# Mutations in a minibinder against YwnH

The binder covered a largely aromatic surface of YwnH, a putative bacterial phosphinothricin acetyltransferase, made up of a helix face with neighbouring loops and strands. All structures and binding effects described here were predicted by a model, and none was measured.

Target sequence: MNLITRTALASDAKSITDIVNPIIESGRYVILDSTFSVSDQSFFIQYFPVNGVFLVAEDHDSKTVLGYQTVEPYASYSRALDHVGIITTYVDEKHHRQGVATSLFASTLDIARSRGFEKLVAQVRSDNEVALHTYLKHGFEVSGRAKSHAKINGKYIDEITLEVFL

Starting binder, 69 residues: MTFSQVLLKNMKIAQQLRREYKAKVGGEDDEIDYSLIPESTIKAEIAKDKEATEEEKELMLKIIQDMLQ

Folding the sequences together gives this model.
């Protein structure tokens, strides 16, 4: 596998929905409860903030998208928060432990720093052990826990906040 | 609200508008021209947002119209 990272394009929308929609439908990893159409995902890519980061990890040989990662401004309502980004990571479950997340983090954090972000925040379900381990491995630290924050399939789940300084 | 939260909200509105229009006109998604949904219908749905400013509602209208193309 010849792994590269690159900026997402609107034409990646189908590949991205093929990654995120099974994750949403599983009900095991994220709090999102509605899948994305390809056209909706294309608009996500097109409207994404220009100062944000939107990378895909691709097997260069097969041109298969294996995962993606975003950083977006934490809030638009106050310039006091302009230095804070919120990070989201999606890796195809079939490709865990193949360096996809490591490649995405290396590129994403470097670009986020160059764009003026000084801190990144991740919000992860307490029962998403893979994501928690992945963020901790890449230098994030737990900064908070919101108890019974999500209710999914009748079960209450805490949300953990993690942070890293760039 | 983050960009993702704002866009997901607008996607929900666009999906609702598509569902209602499809029920009204009949047919499959690839046969329906969703850009024909009247602006007044879109504005009525946007008006239900108690927290958005008028400037934000104007932006919502443009985003939703583009999503319906």
């Amino acid at each position: 596998m010849n792994l590269i990272t690159r900026t997402a394009l609107a034409s990646d929308a189908k590949s991205i929905t093929d990654i995120v929609n099974p994750i949403i439908e599983s009900g095991r990893y994220v709090i999102l409860d509605s899948t994305f159409s390809v056209s909706d995902q294309s608009f996500f890519i097109q409207y994404f903030p220009v100062n944000g980061v939107f990378l895909v990890a691709e097997d260069h040989d097969s041109k298969t998208v294996l995962g993606y990662q975003t950083v977006e401004p934490y809030a638009s309502y106050s310039r006091a928060l302009d230095h804070v980004g919120i990070i989201t990571t999606y890796v195809d479950e079939k490709h865990h432990r193949q360096g996809v997340a490591t490649s995405l983090f290396a590129s994403t954090l470097d670009i986020a720093r160059s764009r003026g972000f000084e801190k990144l925040v991740a919000q992860v379900r307490s029962d998403n052990e893979v994501a928690l381990h992945t963020y901790l491995k890449h230098g994030f630290e737990v900064s908070g826990r919101a108890k019974s924050h999500a209710k999914i399939n009748g079960k209450y789940i805490d949300e953990i906040t993690l942070e890293v300084f760039l | 609200m983050t960009f993702s939260q704002v866009l997901l909200k607008n996607m929900k509105i666009a999906q609702q508008l598509r569902r209602e229009y499809k029920a009204k006109v009949g047919g499959e998604d690839d046969e329906i021209d969703y850009s024909l949904i009247p602006e007044s219908t879109i504005k009525a749905e946007i008006a239900k947002d108690k927290e958005a400013t008028e400037e934000e509602k104007e932006l919502m209208l443009k985003i939703i119209q583009d999503m319906l193309q």

In the starting design, the binder's first helix set Phe3 against target Phe44, Tyr47, Phe48 and Pro49, while Ser4 hydrogen-bonded to target Glu72. Its third helix lay across target Phe43 and Tyr47. Each mutant was made from, and compared with, the current lead, meaning the best design up to that point.

1. Ser4Leu + Lys62Gln ranked worse than the starting design. Leucine cannot form the side-chain hydrogen bond that serine offered target Glu72, a plausible cost, while Lys62 had no steady contact to lose. The model could not place this mutant confidently, so the explanation remained tentative.

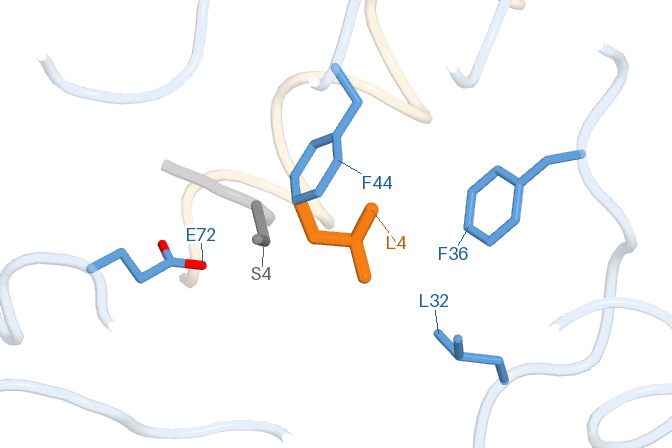
Ser4Leu is shown with the old side chain in gray, the new one in orange, and target Leu32, Phe36, Phe44 and Glu72 in blue. The close-ups each come from a single predicted structure, whose polar contacts are dashed; the discussion ignores those that don't recur across predictions.

2. Ile63Ser ranked about the same and was not kept. Serine gave up isoleucine's contact with target Tyr47, and binder Asp66 lost its hydrogen bond to that tyrosine. Both interactions appeared dispensable in this background.

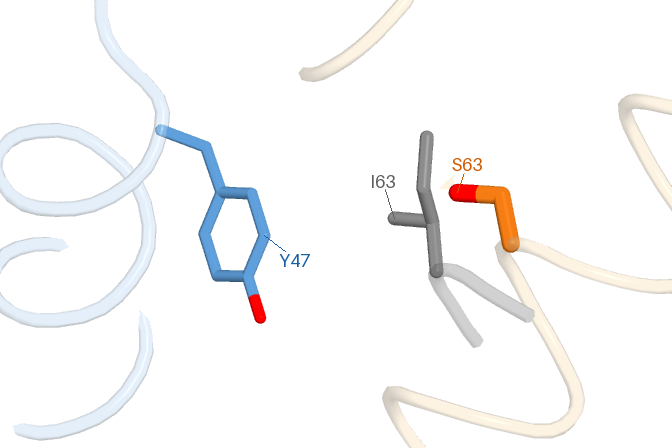
Ile63Ser is shown beside target Tyr47.

3. Phe3Asn + Ile63Glu underperformed in silico, and no reliable binding geometry emerged. Both mutations put polar groups where hydrophobic side chains had met the target around Tyr47. Since position 63 had tolerated serine, losing the Phe3 ring seemed the likelier cause, although glutamate's charge could also have mattered.

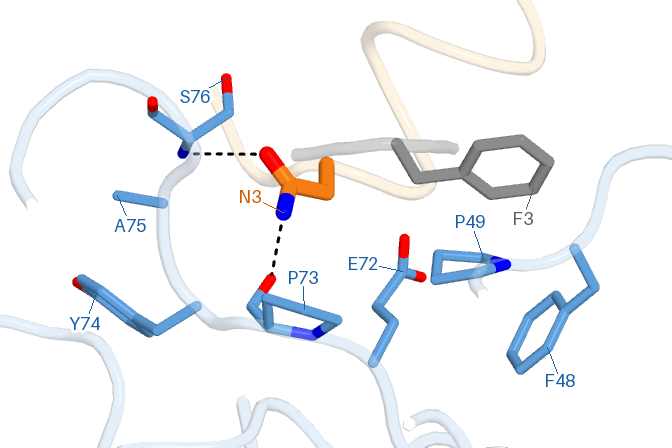
Phe3Asn is shown near target Phe48, Pro49 and Glu72 through Ser76.

4. Ser4Thr + Asn10Ser ranked better and became the current lead. Threonine kept the hydrogen bonds to target Glu72 while adding a methyl group, and binder Lys62 came to rest against target Tyr47. Position 10 made no lasting target contact before or after, but the two mutations were not tested apart.

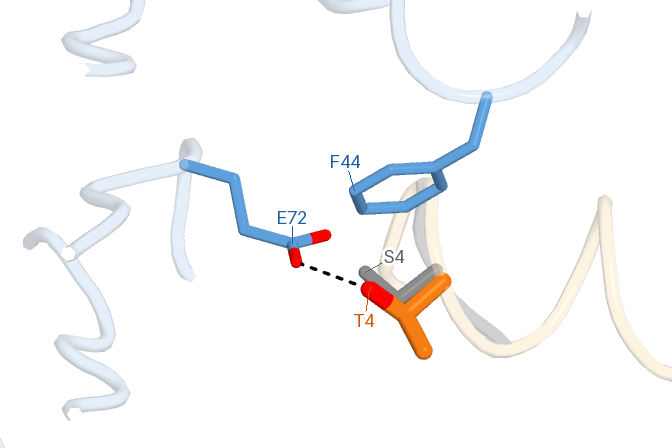
Ser4Thr is shown with target Phe44 and Glu72.

5. For Thr4Gln + Ile63Leu, the predicted effect was negative. The modelled complex was too uncertain to read new contacts from. Glutamine may have been too long to reproduce threonine's bonding to target Glu72, or leucine may have fitted less well against target Tyr47.

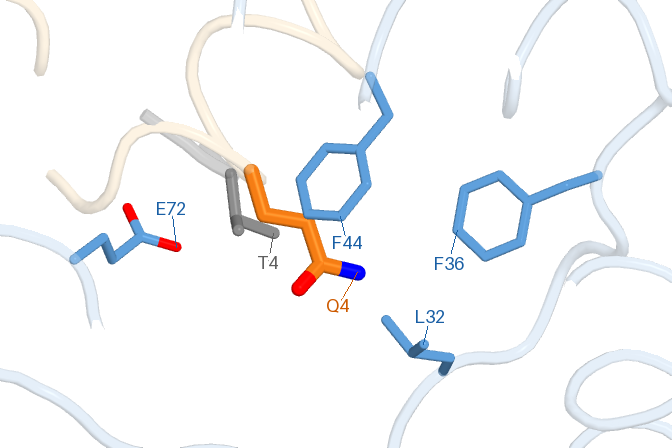
Thr4Gln is shown among target Leu32, Phe36, Phe44 and Glu72.

6. Phe3Tyr + Leu59Ser was less likely to bind, by the model, which found no dependable placement for it. The added hydroxyl may have suited the nonpolar site around target Phe44 and Phe48 poorly. Leu59 had no steady target contact, but serine there could have weakened the binder's third helix.

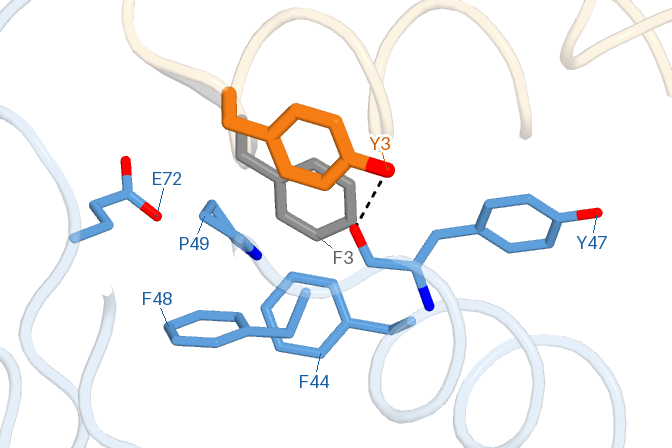
Phe3Tyr is shown with target Phe44, Tyr47, Phe48, Pro49 and Glu72.

7. Met11Ile + Tyr21Arg outperformed the current lead by a wide margin in silico, and both mutations were carried forward. Like methionine, isoleucine lay against target Phe36 and Asp40, and binder Leu7 now also reached target Phe43. A stiffer, branched side chain may have seated the helix better. Position 21 stayed off the interface, though an indirect contribution from arginine could not be excluded.

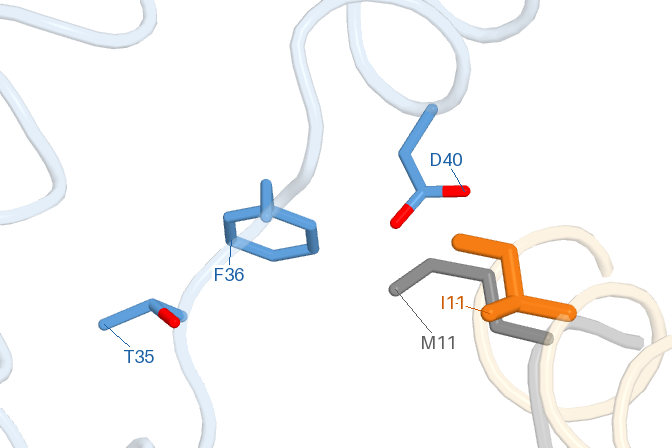
Met11Ile is shown beside target Thr35, Phe36 and Asp40.

8. Ile11Leu + Ile63Tyr ranked far worse. Leu11 still met target Phe36 and Asp40, and Tyr63 still met target Tyr47. Binder Thr2 even gained a hydrogen bond to target Glu72, and Thr4 a contact with target Phe44. The contacts did not explain the drop.

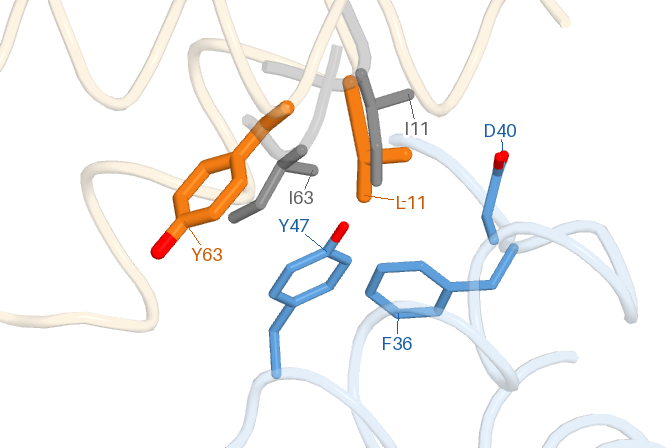
Ile11Leu + Ile63Tyr is shown with target Phe36, Asp40 and Tyr47.

9. Ile63Val was expected to hurt. Valine still touched target Tyr47, but binder Thr4, Leu8 and Ile11 picked up target Phe44 as Leu7 lost target Phe43, suggesting that the first helix had shifted. Smaller size alone was an unconvincing explanation, because serine had been neutral here in the starting design.

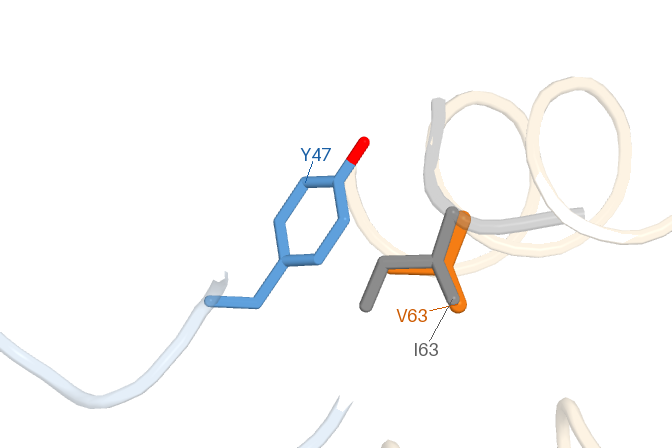
Ile63Val is shown next to target Tyr47.

10. Met1Leu + Phe3Asn had a strongly negative predicted effect. Asn3 retained the backbone hydrogen bond to target Glu72 and the contact with Pro49, but lost target Phe44, Tyr47 and Phe48. Leu1 only grazed target Ser76, where Met1 had made a backbone hydrogen bond. Lost aromatic packing was probably the larger cost, though it was not isolated.

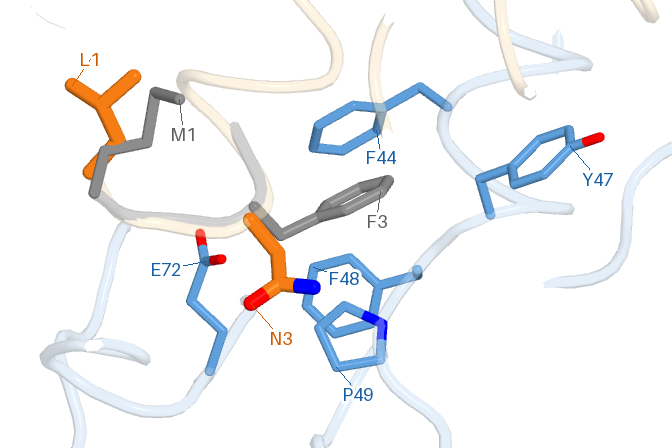
Met1Leu + Phe3Asn is shown with target Phe44, Tyr47, Phe48, Pro49 and Glu72.

11. With Asp66Ser, the design was much less likely to bind, by the model. Aspartate had lain against target Phe43 and Tyr47 and hydrogen-bonded to the latter, whereas the shorter serine reached only Phe43. Binder Leu7 also lost target Phe43. Since the hydrogen bond had vanished without penalty in mutant 2, the wider loss of packing may have mattered too.

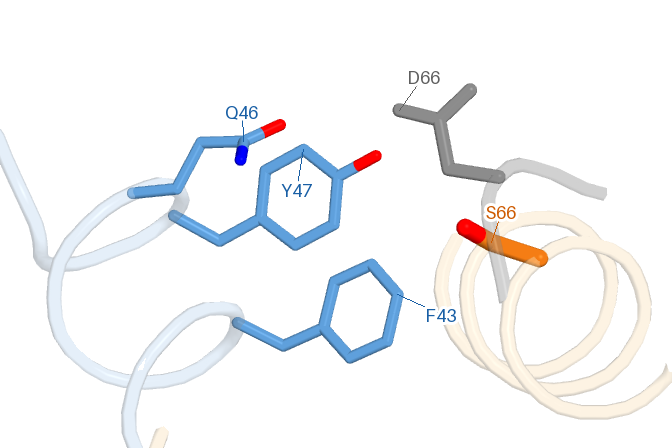
Asp66Ser is shown near target Phe43, Gln46 and Tyr47.

12. Thr2Leu underperformed badly in silico. Threonine had only brushed target Glu72, Pro73, Tyr74 and Ile86. Leucine pressed against Glu72, Tyr74 and Ile86, while binder Leu7 lost target Phe43. Extra bulk in this binder loop may have drawn the first helix out of a better position.

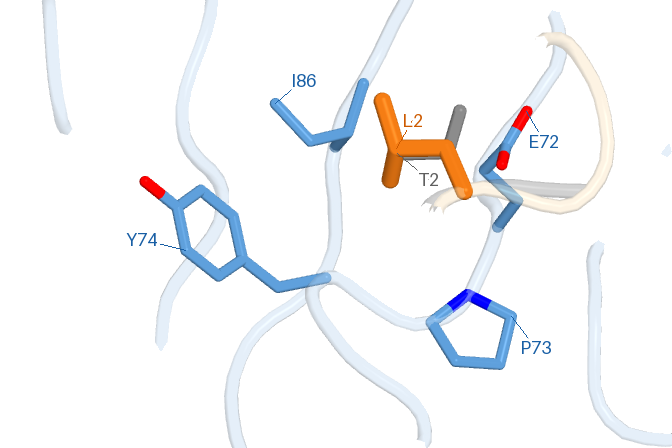
Thr2Leu is shown among target Glu72, Pro73, Tyr74 and Ile86.

13. Leu7Phe ranked far better and became the current lead. Phenylalanine kept leucine's contacts with target Phe43 and Phe44 and extended to Asp40. Binder Thr4 also gained target Phe44, while Leu59 met target Tyr47 and Lys62 formed a backbone hydrogen bond to it. As the sole mutation, Leu7Phe accounted for the gain, probably because its broad ring fitted the aromatic helix face more fully.

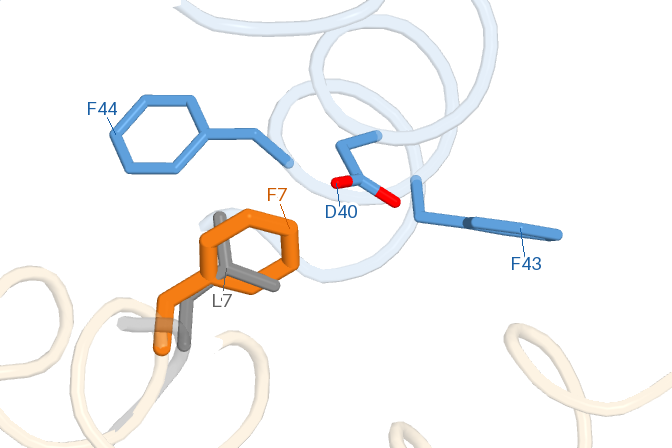
Leu7Phe is shown against target Asp40, Phe43 and Phe44.

14. Thr2Tyr + Phe3Trp was expected to hurt considerably. Tryptophan kept phenylalanine's partners and also leaned on target Glu72, while Tyr2 lay against target Ala75 and Ser76. Binder Met1 switched its backbone hydrogen bond from target Ser76 to Tyr74, and binder Thr4 and Leu59 lost target Phe44 and Tyr47, respectively. The larger rings may have displaced the binder's N-terminus.

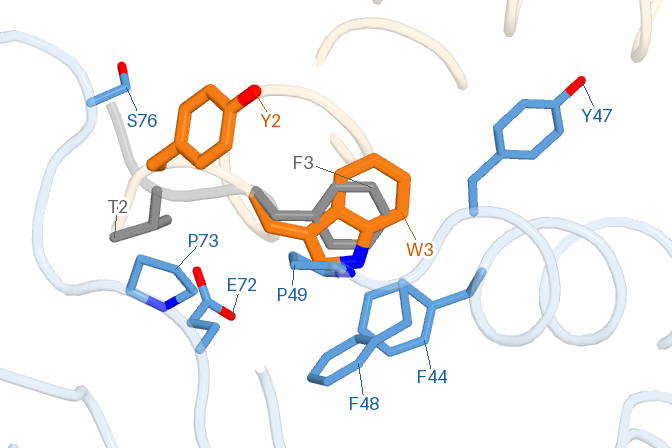
Thr2Tyr + Phe3Trp is shown with target Phe44, Tyr47, Phe48, Pro49, Glu72, Pro73 and Ser76.

15. The predicted effect of Met1Trp + Thr4His was negative. Trp1 preserved the backbone hydrogen bond to target Ser76. His4 kept its backbone bond to target Glu72 but lost the side-chain one, and binder Lys62 lost its bond to target Tyr47. A new bond from binder Thr2 to Glu72 apparently did not compensate.

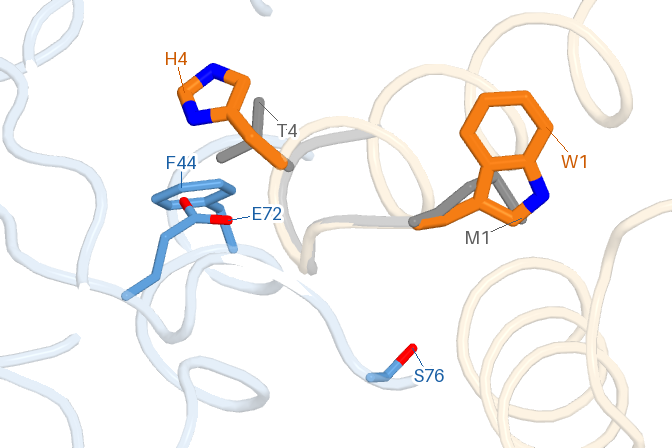
Met1Trp + Thr4His is shown near target Phe44, Glu72 and Ser76.

16. Phe3Val + Ile11Gln ranked far worse. Valine touched target Pro49 but no longer reached Phe44, Tyr47 or Phe48. Glutamine kept target Phe36 and bonded to the Thr35 backbone, but lost Asp40. The binder's third helix also lost contacts at Lys62 and Met67, while Thr2 and Phe7 gained some. Reduced hydrophobic packing at either mutated position could have explained the result.

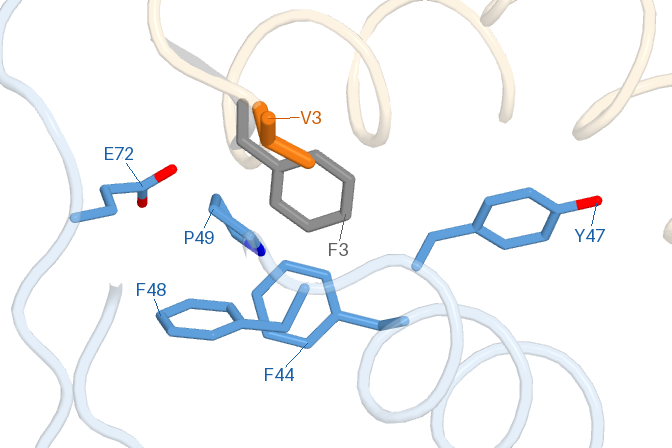
Phe3Val is shown with target Phe44, Tyr47, Phe48, Pro49 and Glu72.

The best design overall was mutant 13, which carried Ser4Thr + Leu7Phe + Asn10Ser + Met11Ile + Tyr21Arg. It ranked far better than the start, and its interface was predicted with confidence.

Final binder: MTFTQVFLKSIKIAQQLRRERKAKVGGEDDEIDYSLIPESTIKAEIAKDKEATEEEKELMLKIIQDMLQ

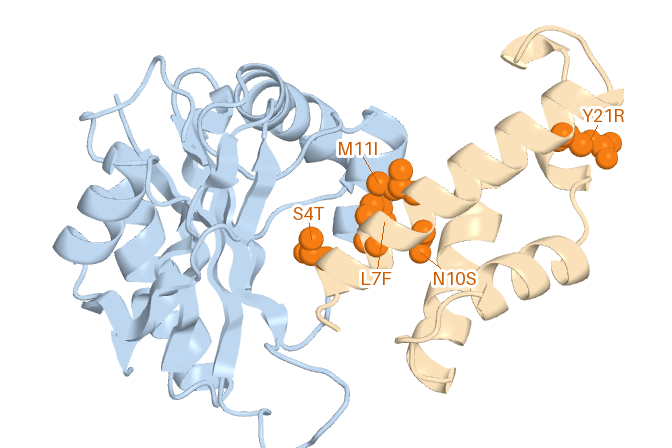
The final complex is shown with the target in pale blue, the binder in pale orange, and side chains that differ from the start as orange spheres.

Against this target, the predictions favored a first helix with closely fitted hydrophobic side chains: Phe3 against target Phe44, Tyr47, Phe48 and Pro49, Phe7 across target Asp40, Phe43 and Phe44, and Leu8 and Ile11 beside target Phe36. They also favored a small hydroxyl-bearing residue at binder position 4, facing target Glu72. On the third helix, they favored keeping Asp66 against target Phe43 and Tyr47, with Ile63 alongside. The evidence was most direct for Phe7 and Asp66, since positions 3, 4 and 11 changed only in double mutants.

The predictions disfavored bulky residues at binder position 2, shortening Asp66 to serine, and every mutant that replaced Phe3, even with another aromatic residue. Added contacts alone were a poor guide, as several mutants gained them and still ranked worse.